# A nanobody against ribosome-binding factor A

A lone tyrosine stands on the β-sheet face of this site on ribosome-binding factor A from Gammaproteobacteria, among small and polar side chains flanked by a helix and a charged loop. All structures and changes in binding described here come from computation, not from experiment.

Target: MPRDYPRTRRVGEQIQRELAMLVREQIKDPRLGMTTVSAVQVSRDFSHAKVYVTVLGEPEVQRQSLQVLRRAAGFLRHELGRRMLIRTVPELHFVYDESIERGSRLSDLIEQAVTEDKARHRD

Starting nanobody: QLQLVESGGGLVQPGGSLRLSCEASGFTVGSYNMYWYRQAPGKQRELVAFINRLGDTLYADSVKGRFTISRDNAKNTVYLQMNSLRPEDTAIYYCVTKEYSFEGYTSYWGKGTPVTVSS

Numbering is sequential along each chain, not by an antibody scheme. Initially, the binder's CDR3 lays Tyr100 against target Tyr52 and Phe102 on the neighbouring strands, while Tyr105 reaches the target loop that begins at Asp97. CDR2 covers the target from Thr36 and Ser38 to the helix carrying Gln16. Each step mutates the incumbent, the best design so far, and is compared with it.

## Step 1: Y100T

Y100T is predicted to diminish binding sharply. Binder Tyr100 lies against target Ala39, Gln41, Tyr52 and Asp97, and hydrogen-bonds to the aspartate. The mutant cannot be placed reliably, but threonine is probably too short to span that patch.

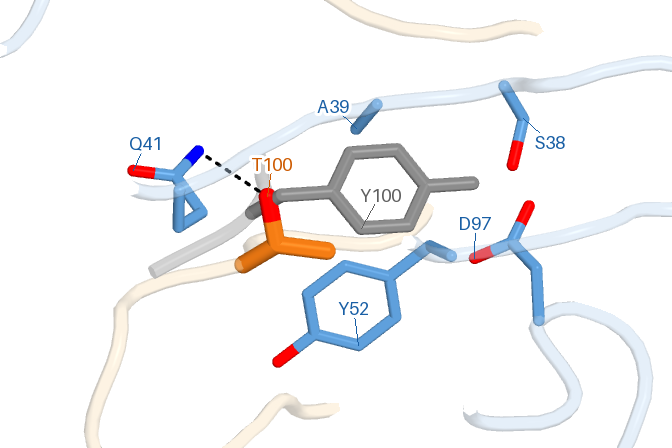
Y100T beside target Ala39, Gln41, Tyr52 and Asp97, with the old side chain gray, the new one orange and target residues blue. Throughout, dashed lines are the polar contacts of just the one model drawn; the discussion ignores those that don't recur across predictions.

## Step 2: Y105W

With Y105W, predicted binding is greatly diminished. Binder Tyr105 hydrogen-bonds to the backbone of target Asp97, Ile100 and Arg102. Tryptophan is bulkier and lacks the hydroxyl, so it may fit this loop poorly, though its pose is uncertain.

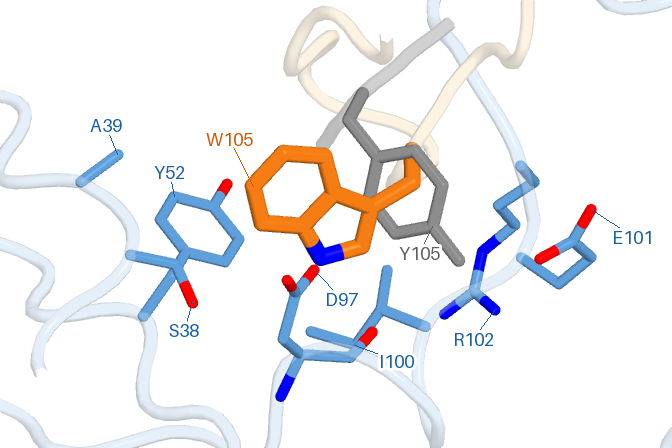
Y105W, overlaid on the earlier pose, near target Tyr52, Asp97, Ile100 and Arg102.

## Step 3: L54S+G104W

The pair L54S+G104W is predicted to diminish binding. Binder Leu54 rests on target Gln16 and Arg17, and the backbone of binder Gly104 hydrogen-bonds to target Tyr52. Serine could forfeit helix packing and tryptophan could crowd the loop, but no dependable structure emerges and the two effects cannot be separated.

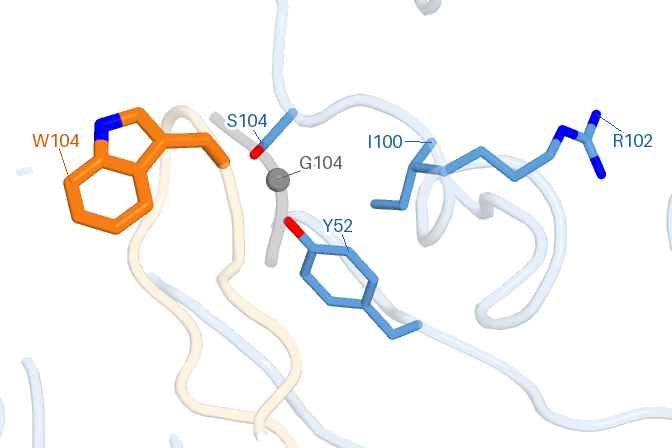
G104W with target Tyr52, Ile100, Arg102 and Ser104.

## Step 4: F102D

F102D strongly diminishes predicted binding. Binder Phe102 covers target Gln41, Val42, Ser43, His48 and Lys50, with a backbone hydrogen bond to the lysine. The mutant's placement is unresolved; presumably a small carboxylate, costly to strip of water, cannot replace a broad ring.

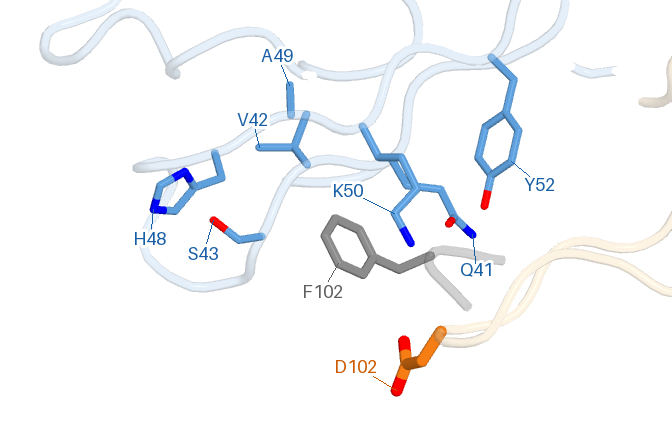
F102D with target Gln41, Val42, Ser43, His48 and Lys50.

## Step 5: Y100H

Y100H is predicted to diminish binding, though less severely than threonine does. Histidine may preserve some of binder Tyr100's flat contact with target Gln41 and Tyr52 while being smaller and more polar. Without a trustworthy pose, that remains an inference.

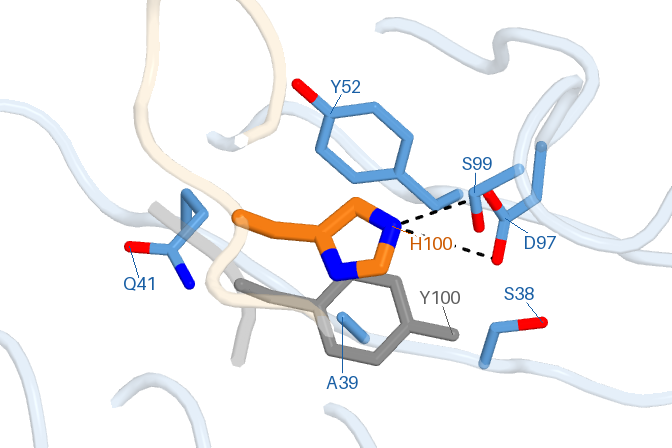
Y100H among target Ala39, Gln41, Tyr52 and Asp97.

## Step 6: F102R

Binding is predicted to diminish with F102R, so the starting design remains the incumbent. Arginine would bring a positive charge to where the binder's ring meets target His48 and Lys50. Its position is unclear, but losses with both charges suggest a preference for nonpolar surface.

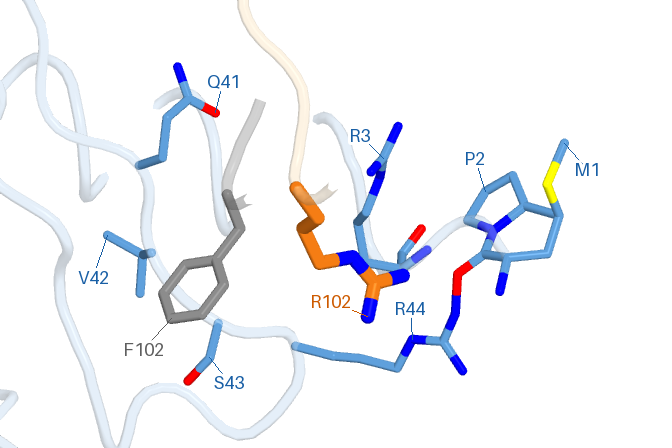
F102R, overlaid on the earlier pose, with target Met1 to Arg3 and Gln41 to Arg44.

## Step 7: R53Q+Y100F

R53Q+Y100F is predicted to boost binding and becomes the incumbent. Binder Gln53 keeps arginine's hydrogen bond to target Gln16 but gives up the packing and salt bridge with target Glu13. Binder Phe100 retains the tyrosine's packing partners without its hydrogen bond to target Asp97, and the pose shifts.

Lost contacts alone do not explain a gain. Perhaps these polar interactions fail to repay the cost of displacing water, but this step cannot credit either mutation individually.

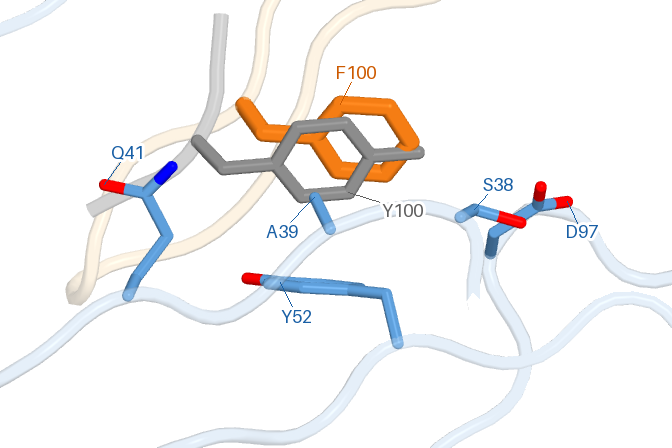
Y100F with target Ser38, Ala39, Gln41, Tyr52 and Asp97.

## Step 8: E103Y+G104L

E103Y+G104L is predicted to diminish binding severely. Binder Glu103 only grazes target Lys50 and Tyr52, whereas binder Gly104 bonds to that tyrosine through its backbone. The variant has no reliable pose. Both losing replacements of this glycine add bulk, hinting that the loop needs room or flexibility, although neither is tested alone.

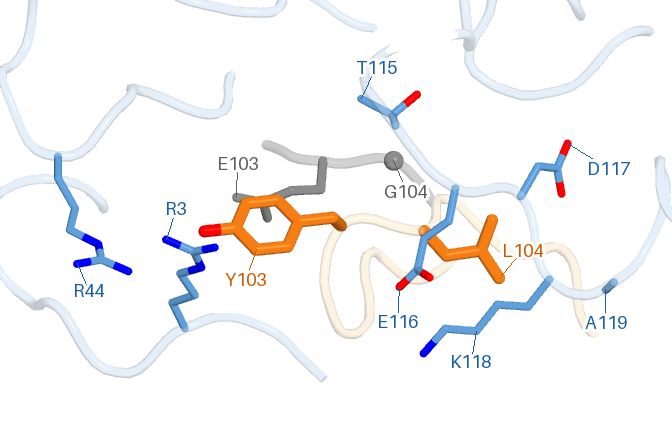
E103Y+G104L, overlaid on the earlier pose, with target Arg3, Arg44 and Thr115 to Ala119.

## Step 9: L54V+F100N

Under L54V+F100N, predicted binding diminishes steeply. Valine shortens the binder side chain lying on target Gln16 and Arg17, and asparagine removes the ring beside target Tyr52. The new contacts are uncertain. Loss of the ring would fit the Y100T result, but valine may contribute too.

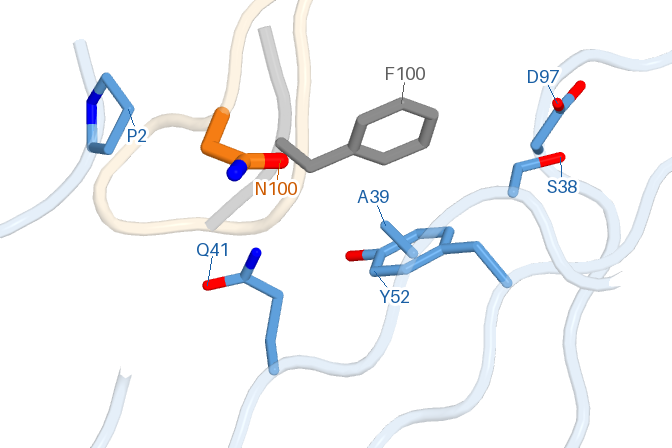
F100N, overlaid on the earlier pose, near target Ala39, Gln41, Tyr52 and Asp97.

## Step 10: F50Q+Y105A

F50Q+Y105A boosts predicted binding, and both mutations are carried forward. Where binder Phe50 simply leans on target Thr36, Gln50 hydrogen-bonds to target Thr36, Ser38 and Thr54 and packs against the last. An amide, both donor and acceptor, suits this cluster of hydroxyls.

Binder Tyr105, which by now lies against target Tyr52, Asp97 and Glu98, becomes an alanine that just brushes the target tyrosine. The new hydrogen bonds may outweigh that lost packing, or the smaller residue may itself help CDR3 settle.

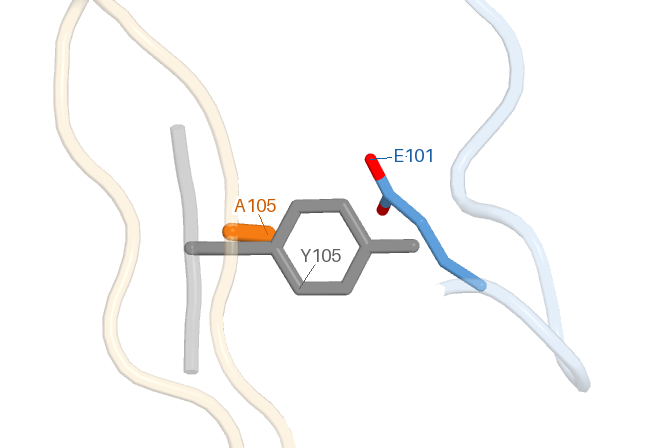
Y105A near target Glu101, with the old binder overlaid on the new pose.

## Step 11: N52F+L58A

N52F+L58A is predicted to diminish binding greatly. Binder Asn52 hydrogen-bonds to the backbone of target Val37; phenylalanine instead sits on target Thr36 and Ser38. Binder Leu58 covers target Met34, Thr36, Thr54 and Leu56, while alanine makes no lasting contact.

As the pose moves, binder Tyr32 meets target Met1, but binder Asn33 and Gln50 lose contacts with target Ser38, and binder Gln53 its bond to target Gln16. Either mutation could be unseating CDR2.

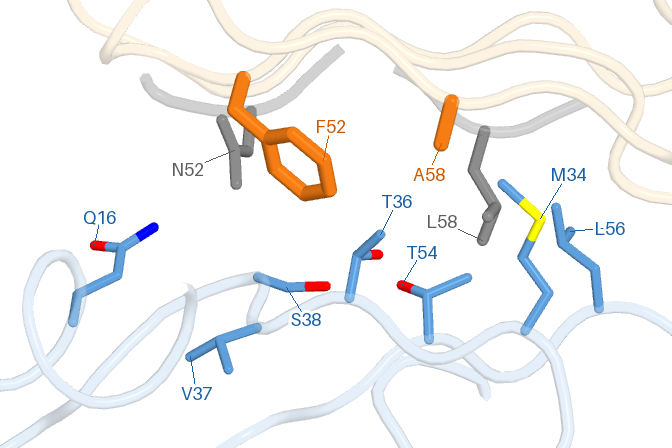
N52F+L58A with target Met34, Thr36, Val37, Ser38, Thr54 and Leu56.

## Step 12: Q53Y

Predicted binding is sharply diminished by Q53Y. The tyrosine keeps the hydrogen bond to target Gln16 and adds packing there. However, the pose shifts, breaking binder Gln50's bonds to target Thr36 and Ser38 and binder Asn33's packing against that serine. A local gain on the helix seems to cost more on the sheet.

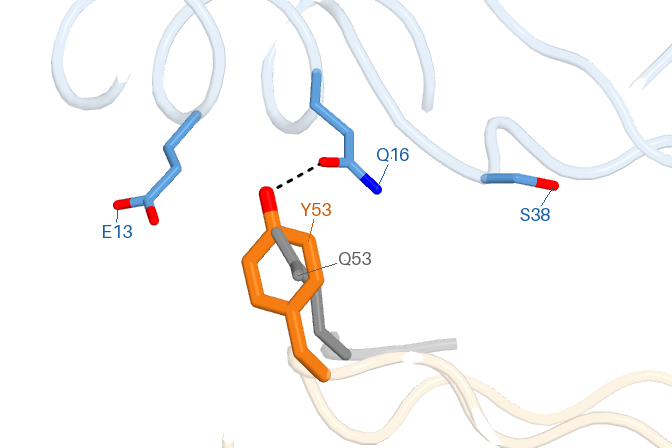
Q53Y with target Glu13, Gln16 and Ser38.

## Step 13: F100Y+S101G

F100Y+S101G is predicted to diminish binding by a wide margin. Binder Tyr100 regains the hydrogen bond to target Asp97 and adds interactions with target Ser38 and Gln41, while binder Gly101 keeps serine's backbone bond to target Tyr52. The altered pose pairs binder Asp56 with target Arg24, but binder Gln50 loses its hydrogen bonds to the hydroxyl cluster, a plausible cause whichever mutation drives it.

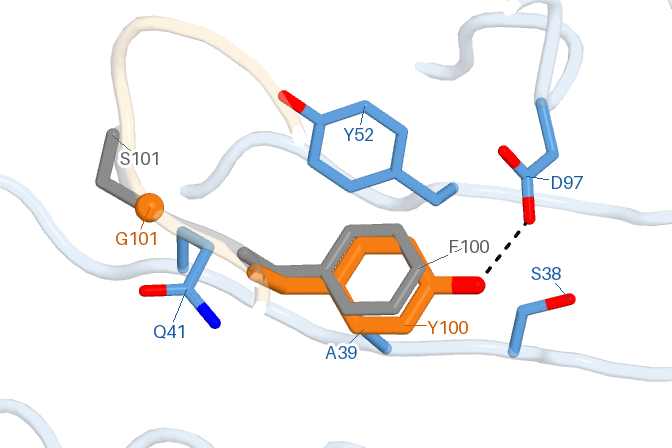
F100Y+S101G with target Ser38, Ala39, Gln41, Tyr52 and Asp97.

## Step 14: S107V

S107V diminishes predicted binding. Binder Ser107 has no persistent partner, whereas valine touches target Ser99 and Ile100. The binder shifts, bringing its Lys98 and Trp109 onto target Ile100 and its Phe100 onto target Ser38. Those gains apparently fail to offset what binder Gln50, Leu58 and Phe102 lose with target Ser38, Thr36 and Ala49, respectively.

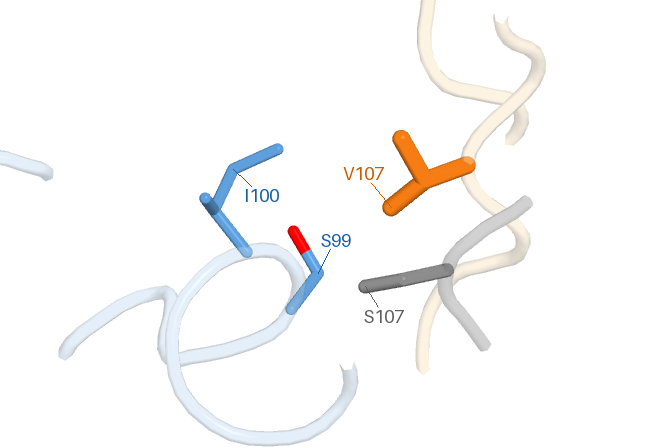
S107V beside target Ser99 and Ile100.

## Step 15: S101T

S101T leaves predicted binding essentially unchanged, and the incumbent keeps serine. The backbone hydrogen bond to target Tyr52 persists, and binder Phe100 picks up contact with target Ser38. A position that works through its main chain probably has little use for an extra methyl group.

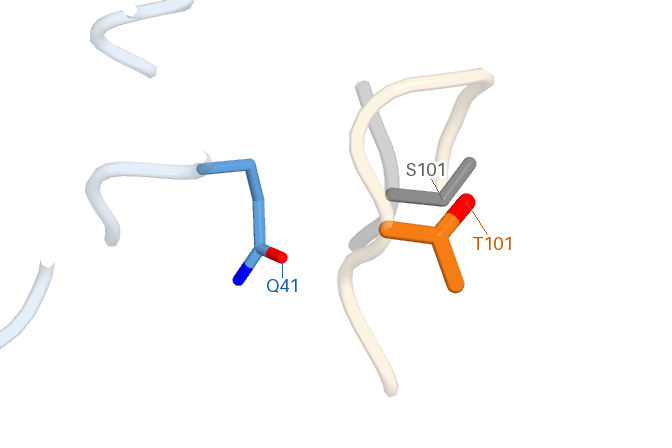
S101T beside target Gln41.

## Step 16: Y108D

Y108D is predicted to boost binding and joins the incumbent. Binder Tyr108 has no stable contact, but aspartate packs against target Arg102 and forms a salt bridge with it. The pose adjusts so that binder Arg45 pairs with target Glu101, while binder Ala105 touches target Ser99 and bonds backbone to backbone with target Ile100. Complementary charge appears to draw this whole target loop into the interface.

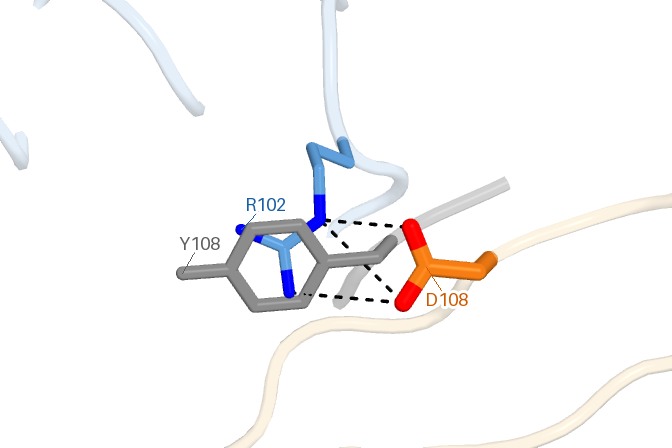
Y108D beside target Arg102.

## Step 17: F100Y

On its own, F100Y is predicted to diminish binding heavily. The hydroxyl restores the bond to target Asp97, and binder Glu99 gains a salt bridge with target Arg102. Yet the ring and binder Asn33 stop packing against target Ser38, binder Tyr35 stops packing against target Asp97, and binder Gln50 loses its bond to target Thr36. Accommodating the hydroxyl seems to disturb its neighbours, which suggests that Y100F contributes to the gain in step 7.

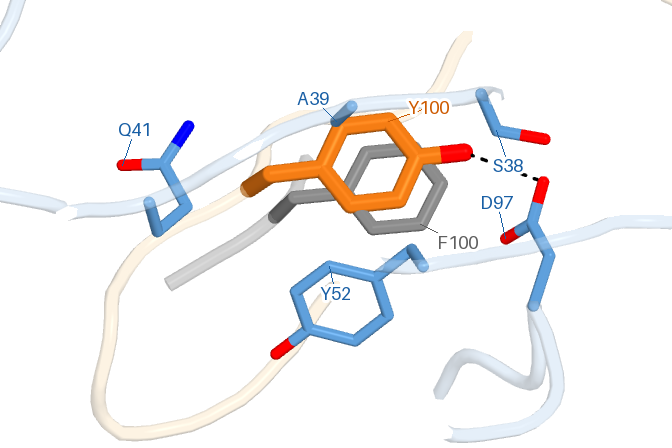
F100Y with target Ser38, Ala39, Gln41, Tyr52 and Asp97.

## The design with F50Q+R53Q+Y100F+Y105A+Y108D

The best design is the incumbent from step 16, whose mutations together are predicted to boost binding greatly over the start.

Final nanobody: QLQLVESGGGLVQPGGSLRLSCEASGFTVGSYNMYWYRQAPGKQRELVAQINQLGDTLYADSVKGRFTISRDNAKNTVYLQMNSLRPEDTAIYYCVTKEFSFEGATSDWGKGTPVTVSS

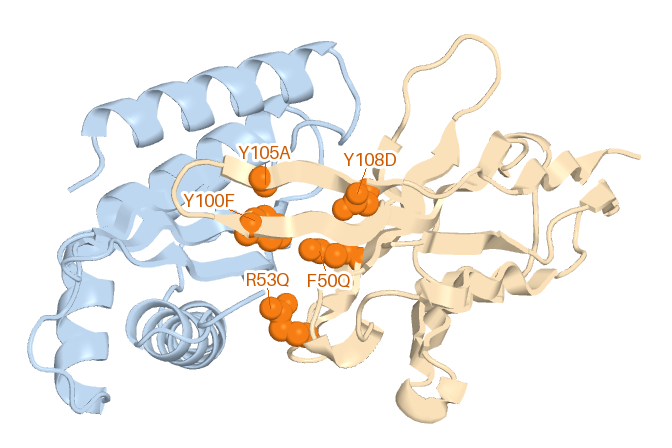
The final complex, with the target pale blue, the binder pale orange and side chains that differ from the start as orange spheres.

## What this target wants from a binder

The predictions favor phenylalanine at binder positions 100 and 102, the first beside target Tyr52 and the second over target Gln41, His48 and Lys50. Binder Ser101 and Gly104 hold that tyrosine through their backbones; threonine is tolerated at 101, while 104 is probably best left as glycine.

In CDR2, the favored design uses Gln50 to engage the hydroxyls of target Thr36, Ser38 and Thr54, supported by binder Asn52 on the target backbone and binder Leu54 and Leu58 for packing. Toward the target's charged loop, the predictions favor an acid at binder position 108, facing target Arg102, with binder Ala105 and Ser107 making backbone bonds alongside.

They argue against a smaller polar residue or an added hydroxyl at binder position 100, a charge at 102, tryptophan at 105 and tyrosine at 53. Extra contacts deserve particular caution when they come at the expense of binder Gln50: every variant that loses any of its hydrogen bonds is predicted to bind more weakly.